# Side-chain swaps in a minibinder for Stage V sporulation protein G

The target is the bacterial Stage V sporulation protein G.

Target sequence: MQVTSVKVTKISGKGSFKGYAEVVLDNCFVVENIRIFERDGRFMLAFPSRKTKGGKFINVAHPINNETREMITEAVKKCC

Starting minibinder sequence: GKVDDLKDKAFDKIKKGVSKKVLKKLKKQAKKSEDPDFKLALNALIDAIEDGGEYFEEVAMSTMNFLAQLHPKEAIKIFNIILNQ

Computed backbone of the complex, before any changes:
């Protein structure tokens, strides 16, 4: 599985939250609303989640292993 | 599970406001953390709480989810601090 496209939308601000990413996997699947955090050269991606009517958070789309999470993170980092 | 339930309660508490004492405890935890990803996420949460702004809820939700997924046991400590426990 490969990241085949990345779109980064940066926001202005003081904190470590830098903006949003969209990634296309294998030219056929997009994950939107990925949040980009950066501090001291270290990058972290927070993957999309939603809040239920009961106030709980559930994941919408996210990597389930560190290899995949790091591969996506590096692809997004290269576009920042 | 327990970490997710505490996360949801802590998020509701943050929306209502947390004390300066709670913020100081969170900052101490961020300094003590040996995991740079956990430290980054916790500092992002602290920044969102202090500054507020239009991205407040989105940043708080995202960082708390990340903390709970990365280190559930350490995230429980963070959420209990927010809940003042």
């Amino acid at each position: 599985m490969q990241v085949t496209s990345v779109k980064v939308t940066k926001i202005s601000g003081k904190g470590s939250f830098k903006g949003y990413a969209e990634v296309v996997l294998d030219n056929c699947f997009v994950v939107e609303n990925i949040r980009i955090f950066e501090r001291d050269g270290r990058f972290m991606l927070a993957f999309p989640s939603r809040k239920t009517k009961g106030g709980k958070f559930i994941n919408v789309a996210h990597p389930i292993n560190n290899e995949t999470r790091e591969m996506i993170t590096e692809a997004v980092k290269k576009c920042c | 599970g327990k970490v997710d339930d505490l996360k949801d309660k802590a998020f509701d508490k943050i929306k209502k406001g947390v004390s300066k004492k709670v913020l100081k405890k969170l900052k101490k935890q961020a300094k003590k953390s040996e995991d740079p990803d956990f430290k980054l996420a916790l500092n992002a949460l602290i920044d969102a709480i202090e500054d507020g702004g239009e991205y407040f809820e989105e940043v708080a939700m995202s960082t708390m989810n990340f903390l709970a997924q990365l280190h559930p046991k350490e995230a429980i400590k963070i959420f209990n601090i927010i809940l003042n426990q």

All structures and binding effects described here are computed, not measured.

## 1. Binder Lys15 and Val59

The first candidate puts tryptophan in place of Lys15, which lies near the target's like-charged Lys51, and isoleucine in place of Val59, which rests against target Phe17 and Phe37.

Predicted affinity is about the same, so the starting design remains the baseline. Trp15 finds no steady partner, while Ile59 meets the same aromatic rings. That patch seems to accept either branched hydrophobic side chain.

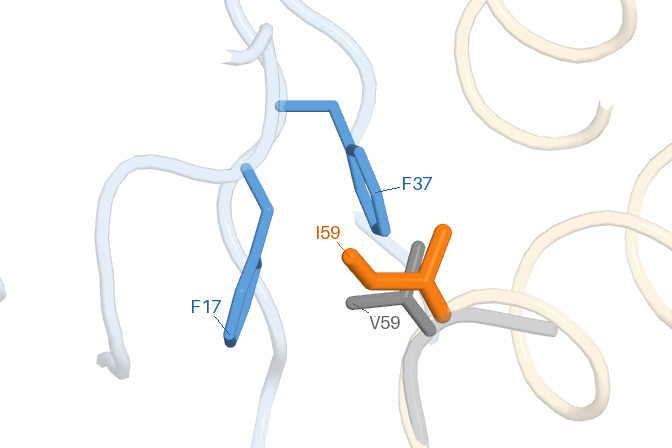
Isoleucine in place of Val59 beside target Phe17 and Phe37, with the old side chain gray, the new one orange and target residues blue. These views use one predicted model apiece and draw its polar contacts as dashes; the description keeps to bonds found in a majority of the models.

## 2. Binder Asp8 and Phe11

Helix 1 receives phenylalanine in place of Asp8 and glutamine in place of Phe11. The old residues lie against target Lys56 and Phe57, respectively.

Computed binding goes down, and the baseline stays. No reliable binding arrangement emerges. Losing an acid near lysine or a ring beside phenylalanine could each be responsible.

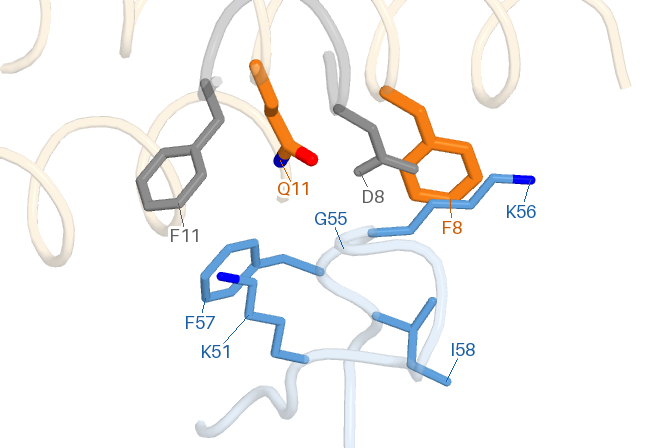
Phenylalanine in place of Asp8 and glutamine in place of Phe11, with target Lys51, Lys56 and Phe57.

## 3. Binder Asp5 and Glu58

This candidate has asparagine in place of Asp5, which forms a salt bridge with target Lys56, and aspartate in place of Glu58, which hydrogen-bonds to target Tyr20 and pairs with target Arg35.

The prediction is essentially level, and neither swap is kept. Asn5 only grazes Lys56, while Asp58 preserves both polar links. The salt bridge from position 5 therefore looks dispensable.

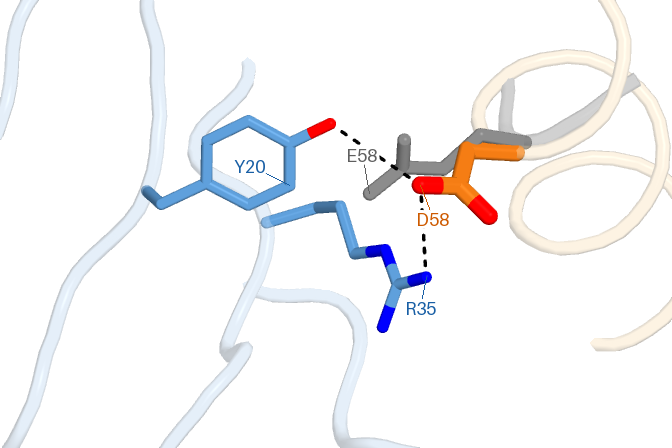
Aspartate in place of Glu58, with target Tyr20 and Arg35.

## 4. Binder Lys7, Ala41 and Tyr55

Here we have proline in place of Lys7, serine in place of Ala41 and glutamate in place of Tyr55. Lys7 and Ala41 just brush target Phe57 and Met44, respectively, while Tyr55, in a loop, covers target Ile11 and Phe17.

The candidate comes out behind in the prediction and is dropped. Its placement is uncertain. Proline may disrupt helix 1, and glutamate is a poor chemical match for a hydrophobic patch.

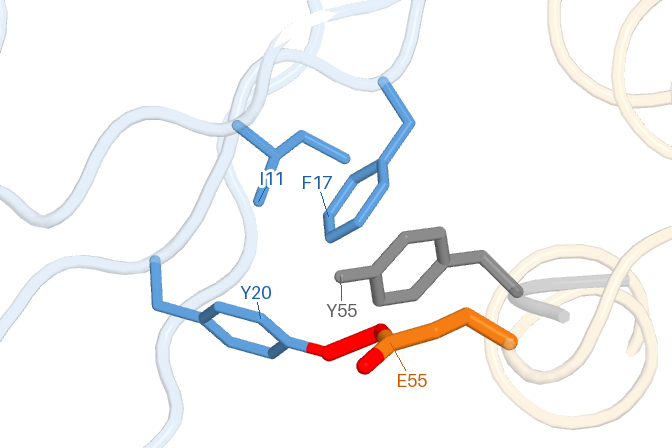
Glutamate in place of Tyr55, with target Ile11, Phe17 and Tyr20.

## 5. Binder Phe11 and Asn65

The swaps are tyrosine in place of Phe11, which contacts target Phe57, and tyrosine in place of Asn65, which lightly touches target Ser49 and Phe57.

Predicted affinity is higher, making this the new baseline. Tyr65 hydrogen-bonds to target Asn59, while Tyr11 only skims target Lys51. Elsewhere, binder Phe66 reaches target Phe37 and Leu45, and binder Glu57 pairs with Lys51, although binder Asp5 and Glu58 lose their salt bridges. The gain may reflect a resettled interface, and neither swap can claim it alone.

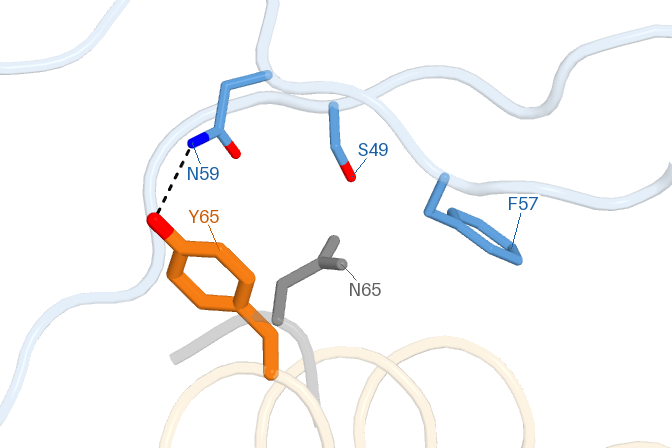
Tyrosine in place of Asn65, with target Ser49, Phe57 and Asn59.

## 6. Binder Ala44 and Glu57

Next come glycine in place of Ala44, which sits against target Phe37, and isoleucine in place of Glu57, the partner of target Lys51.

Computed binding goes down sharply, so the baseline holds. The complex has no dependable geometry. Glycine removes a methyl group and can loosen helix 3, while isoleucine cannot form a salt bridge; either might matter.

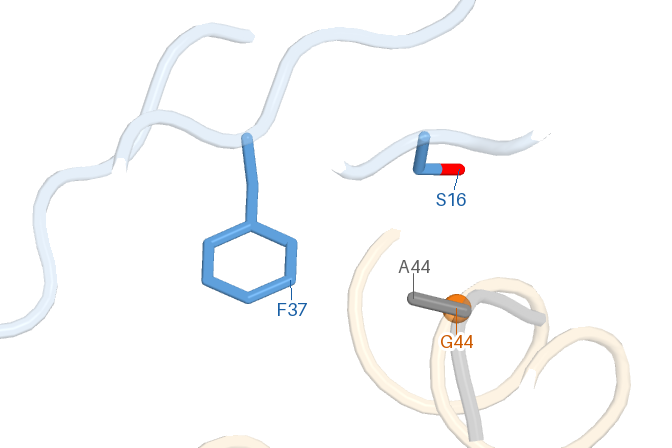
Glycine in place of Ala44, laid onto the earlier design's pose, with target Ser16 and Phe37.

## 7. Binder Leu40 and Thr63

This candidate carries methionine in place of Leu40, which touches target Glu38, Arg39, Arg42 and Met44, and alanine in place of Thr63, which touches target Phe37.

Predicted affinity hardly moves, and the baseline is unchanged. Met40 keeps leucine's partners and also reaches Phe37, while Ala63 loses steady contact. The longer side chain may compensate for the shorter one.

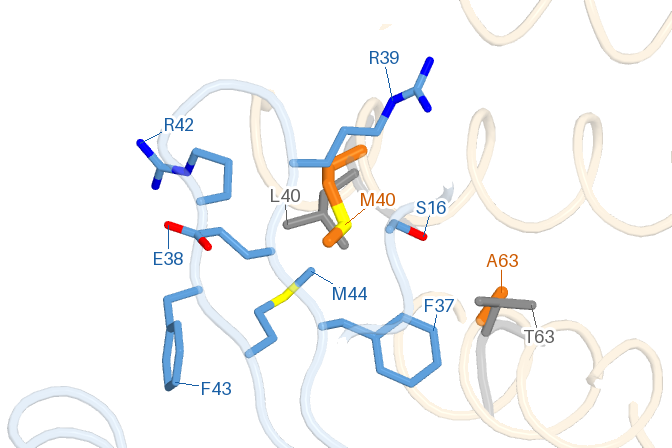
Methionine in place of Leu40 and alanine in place of Thr63, with target residues including Phe37, Arg39, Arg42 and Met44.

## 8. Binder Lys15 and Glu58

Tryptophan in place of Lys15 returns, now with methionine in place of Glu58. Lys15 is near target Lys51, while Glu58 lies against target Tyr20 and Arg35 and hydrogen-bonds to the tyrosine.

The candidate falls far behind in the prediction and is discarded. It yields no trustworthy pose. Because Trp15 is tolerated in candidate 1, suspicion falls on methionine, which stays long and flexible but gives up the polar link. The baselines differ, however, so this is only an inference.

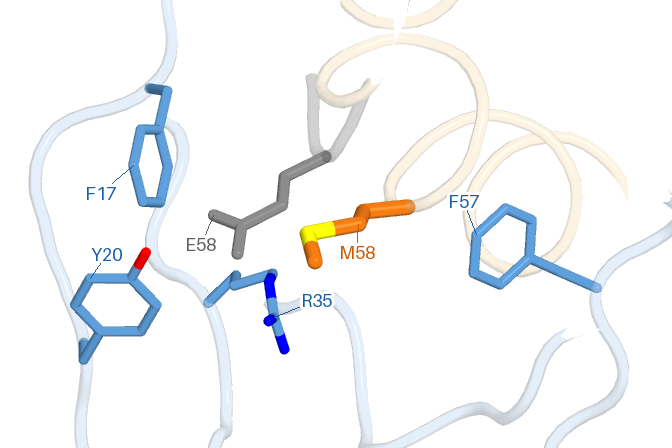
Methionine in place of Glu58, with target Phe17, Tyr20, Arg35 and Phe57.

## 9. Binder Lys7, Tyr65 and Phe66

The swaps are arginine in place of Lys7, asparagine in place of Tyr65 and tyrosine in place of Phe66. Lys7 has no steady partner, Tyr65 hydrogen-bonds to target Asn59, and Phe66 contacts target Phe37, Met44, Leu45 and Ala46.

Computed binding goes up greatly, and all these swaps enter the baseline. Arg7 and the restored Asn65 both lie against target Phe57, and Asn65 keeps the bond to Asn59. Tyr66 retains only Met44. Binder Tyr11 and Asp12 now engage target Lys51, so a better-seated helix 1 may contribute, though this candidate cannot apportion the credit.

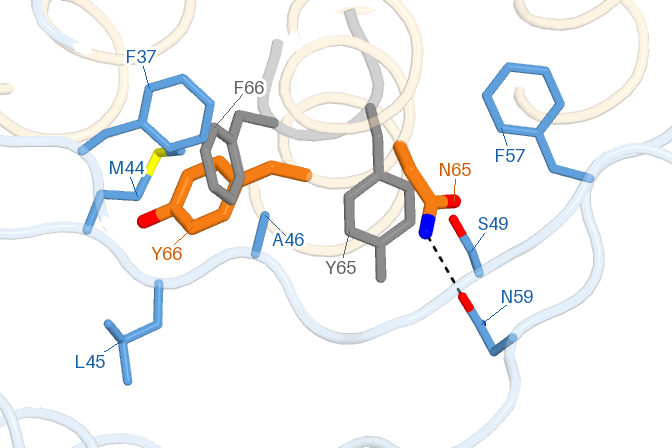
Tyrosine in place of Phe66 and asparagine in place of Tyr65, with target residues including Met44, Phe57 and Asn59.

## 10. Binder Leu67

The only swap is methionine in place of Leu67, a helix 4 residue without steady target contact.

Predicted affinity is lower, so leucine stays. Met67 has no steady partner either, but binder Met61 loses target Lys51 and binder Leu70 loses target Arg69. The effect is probably indirect, perhaps through the positioning of helix 4.

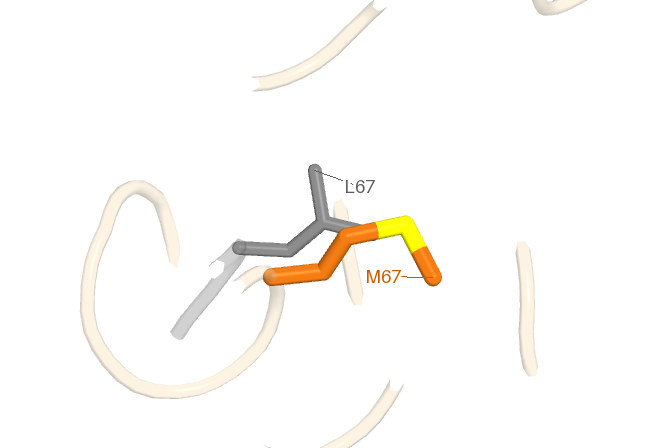
Methionine in place of Leu67, with no target residue close enough to be drawn.

## 11. Binder Glu58

Now consider valine in place of Glu58. In the current baseline, the glutamate hydrogen-bonds to target Tyr20 and forms a salt bridge with target Arg35.

Valine comes out ahead in the prediction and joins the baseline. It gives up both polar links and nestles against target Phe17 and Arg35. Given the aspartate and methionine candidates, the likely lesson is that an acid is acceptable here and a compact hydrophobic group preferable, while hydrophobicity alone may not suffice.

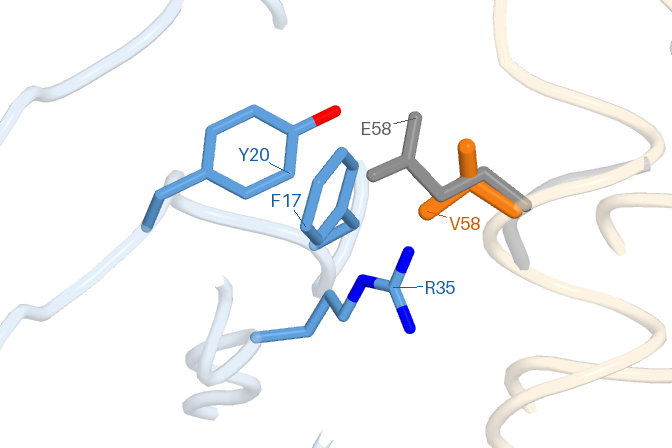
Valine in place of Glu58, with target Phe17, Tyr20 and Arg35.

## 12. Binder Asp8, Tyr11 and Pro36

This candidate has serine in place of Asp8, histidine in place of Tyr11 and serine in place of Pro36. Asp8 touches target Gly55 and Lys56 and hydrogen-bonds to the backbone of target Phe57. Tyr11 contacts target Lys51 and Phe57, and Pro36 meets target Arg42.

Predicted affinity is much lower, and the swaps are rejected. Ser36 still meets Arg42, but Ser8 merely grazes Gly55, His11 has no steady partner, and binder Asp12 loses its salt bridge. Loosening of helix 1 is the likely cause.

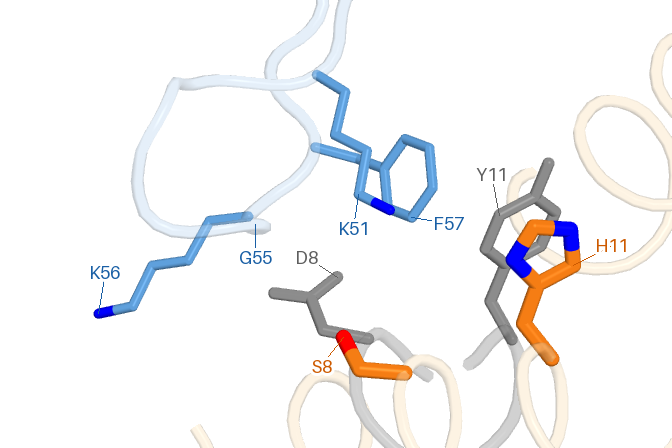
Serine in place of Asp8 and histidine in place of Tyr11, with target Lys51, Gly55, Lys56 and Phe57.

## 13. Binder Tyr66

Phenylalanine in place of Tyr66 removes just a hydroxyl group from a ring resting on target Met44.

Computed binding goes down steeply, so tyrosine remains. Phe66 still touches Met44, and the contacts do not explain the loss. This isolated swap does show that the prediction depends on the hydroxyl, suggesting that Tyr66 contributes to the gain in candidate 9.

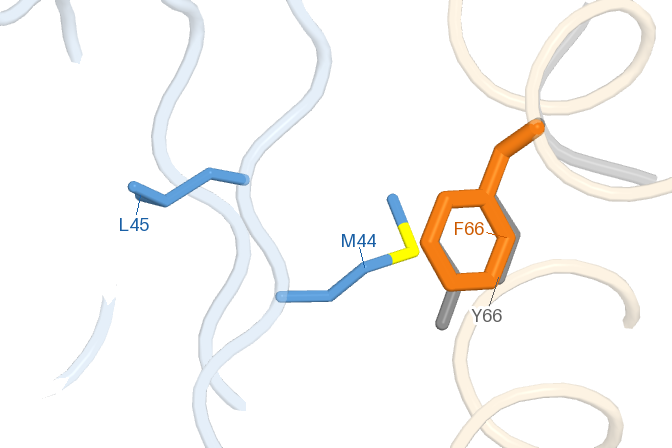
Phenylalanine in place of Tyr66, with target Met44 and Leu45.

## 14. Binder Asn43 and Leu67

Histidine in place of Asn43, on helix 3, accompanies methionine in place of Leu67. Neither old residue has a steady target contact in this baseline.

The pair comes out behind in the prediction and is set aside. His43 reaches target Arg39, but binder Tyr11 and Asp12 lose their partners, and Met67 gains none. Since Met67 alone is unfavorable in candidate 10, histidine need not be at fault.

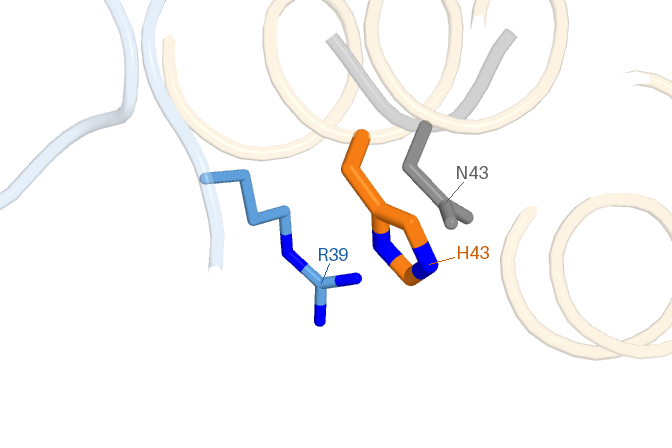
Histidine in place of Asn43, with target Arg39.

## 15. Binder Arg7 and Leu70

Here the swaps are lysine in place of Arg7, which lies against target Phe57, and methionine in place of Leu70, which touches target Arg69.

Predicted affinity is lower, leaving the baseline intact. Both new residues keep those partners, and Lys7 adds a hydrogen bond to Phe57's backbone. However, target Lys51 loses binder Tyr11 and Asp12 and ends up near binder Lys15. That less favorable charge environment may outweigh the added bond.

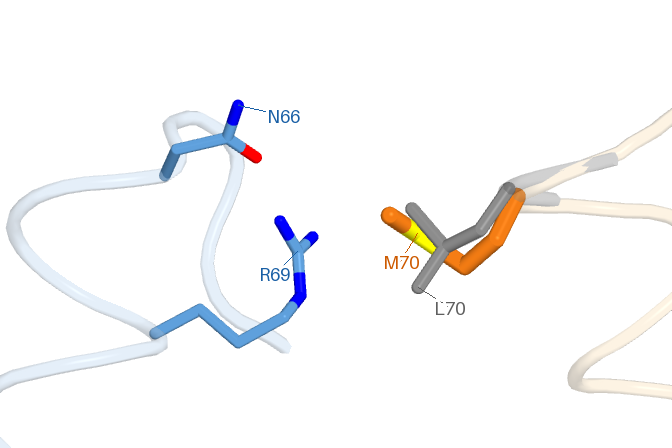
Methionine in place of Leu70, with target Asn66 and Arg69.

## 16. Binder Leu26 and Leu70

This candidate puts phenylalanine in place of Leu26, on helix 2 with no steady target contact, and tryptophan in place of Leu70, beside target Arg69.

Computed binding goes up, and both swaps pass into the baseline. Trp70 spreads across target Pro63, Ile64, Asn65, Asn66 and Arg69. That arginine also gains a salt bridge from binder Asp37 and a hydrogen bond from binder Tyr66. The broad indole ring is the likelier contributor, although Phe26, still without a partner, could act through the fold.

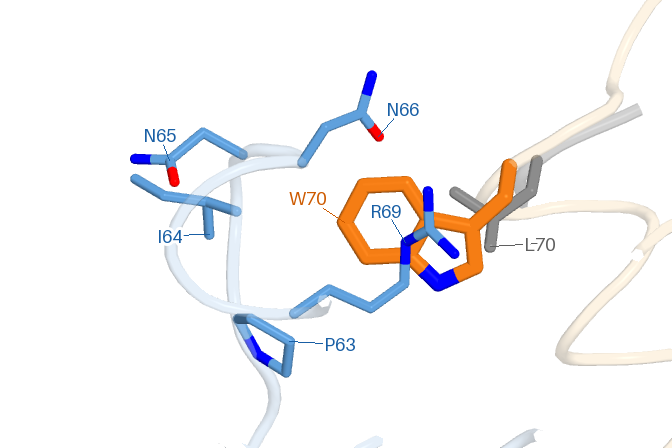
Tryptophan in place of Leu70, with target Pro63, Ile64, Asn65, Asn66 and Arg69.

## 17. Binder Ala44, Asp47 and Val59

The swaps are arginine in place of Ala44, glutamate in place of Asp47 and aspartate in place of Val59. Ala44 touches target Phe37, Asp47 pairs with target Arg39, and Val59 contacts target Phe17 and Phe37.

The prediction puts this candidate far behind, and the baseline stands. No convincing pose results. Glutamate preserves the charge at 47, so the likelier problem is crowding the aromatic patch with arginine or burying aspartate against it.

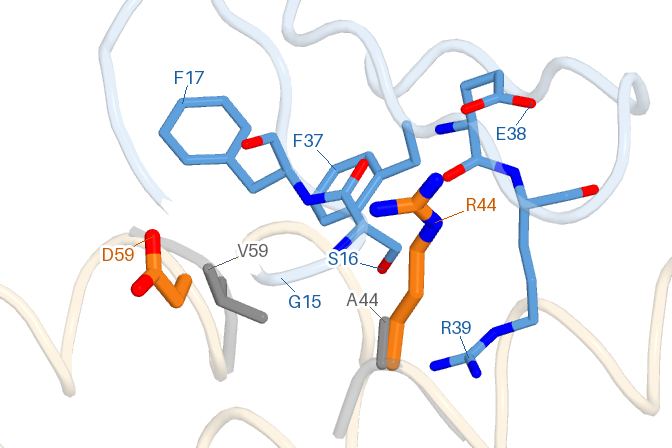
Arginine in place of Ala44 and aspartate in place of Val59, laid onto the earlier design's pose, with target residues including Phe17, Phe37 and Arg39.

## 18. Binder Asp8 and Tyr55

Leucine in place of Asp8 comes with lysine in place of Tyr55. Asp8 touches target Gly55 and Lys56 and bonds to the backbone of target Phe57, while Tyr55 covers target Ile11 and Phe17.

Predicted affinity is far lower, and neither swap is retained. Leu8 touches Lys56 and Phe57 but cannot make the hydrogen bond, and Lys55 keeps only Phe17. Binder Tyr11 and Asp12 also lose target Lys51. Both swaps plausibly contribute.

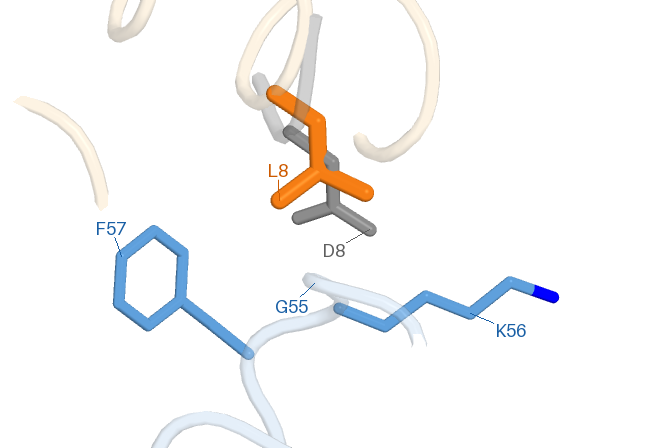
Leucine in place of Asp8, with target Gly55, Lys56 and Phe57.

## What the target asks of a binder

The best design is candidate 16, far ahead of the start in predicted affinity and with a confidently modelled interface. It carries Arg7, Tyr11, Phe26, Val58, Tyr66 and Trp70.

Final sequence: GKVDDLRDKAYDKIKKGVSKKVLKKFKKQAKKSEDPDFKLALNALIDAIEDGGEYFEVVAMSTMNYLAQWHPKEAIKIFNIILNQ

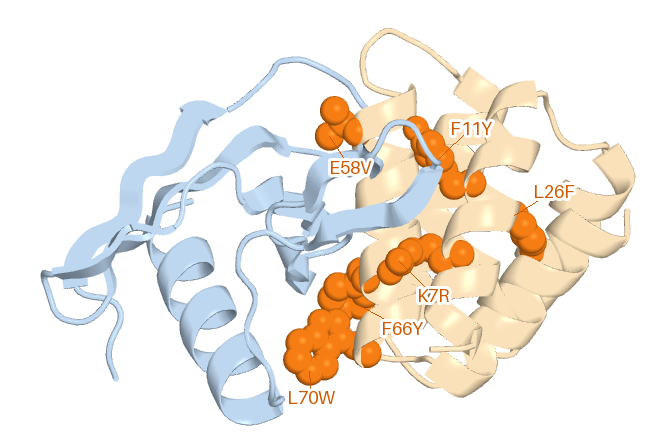
The final complex, with the target pale blue, the binder pale orange and side chains that differ from the start as orange spheres.

The predictions favor largely hydrophobic cover for target Ile11, Phe17 and Phe37: binder Tyr55, a small Ala44, and compact branched residues at 58 and 59. Binder Leu40 and Tyr66 cover target Met44, and single swaps give the clearest support to Tyr66 and Val58. A broad aromatic ring at binder position 70 appears to suit the target's Pro63 to Arg69 stretch.

Along target Lys51 to Phe57, the favored arrangement is binder Arg7, Asp8 bonded to the backbone, an aromatic residue at 11, and Asp12 paired with Lys51. Binder Asp37 and Asp47 complement the target's arginines, while binder Asn65 and Gln69 hydrogen-bond to target Asn59.

The predictions argue against phenylalanine at binder position 66 and methionine at 67. Less certainly, because these swaps come in combinations, they disfavor charges at 44, 55 or 59, methionine at 58, replacing Asp8, and putting proline or glycine into the contacting helices.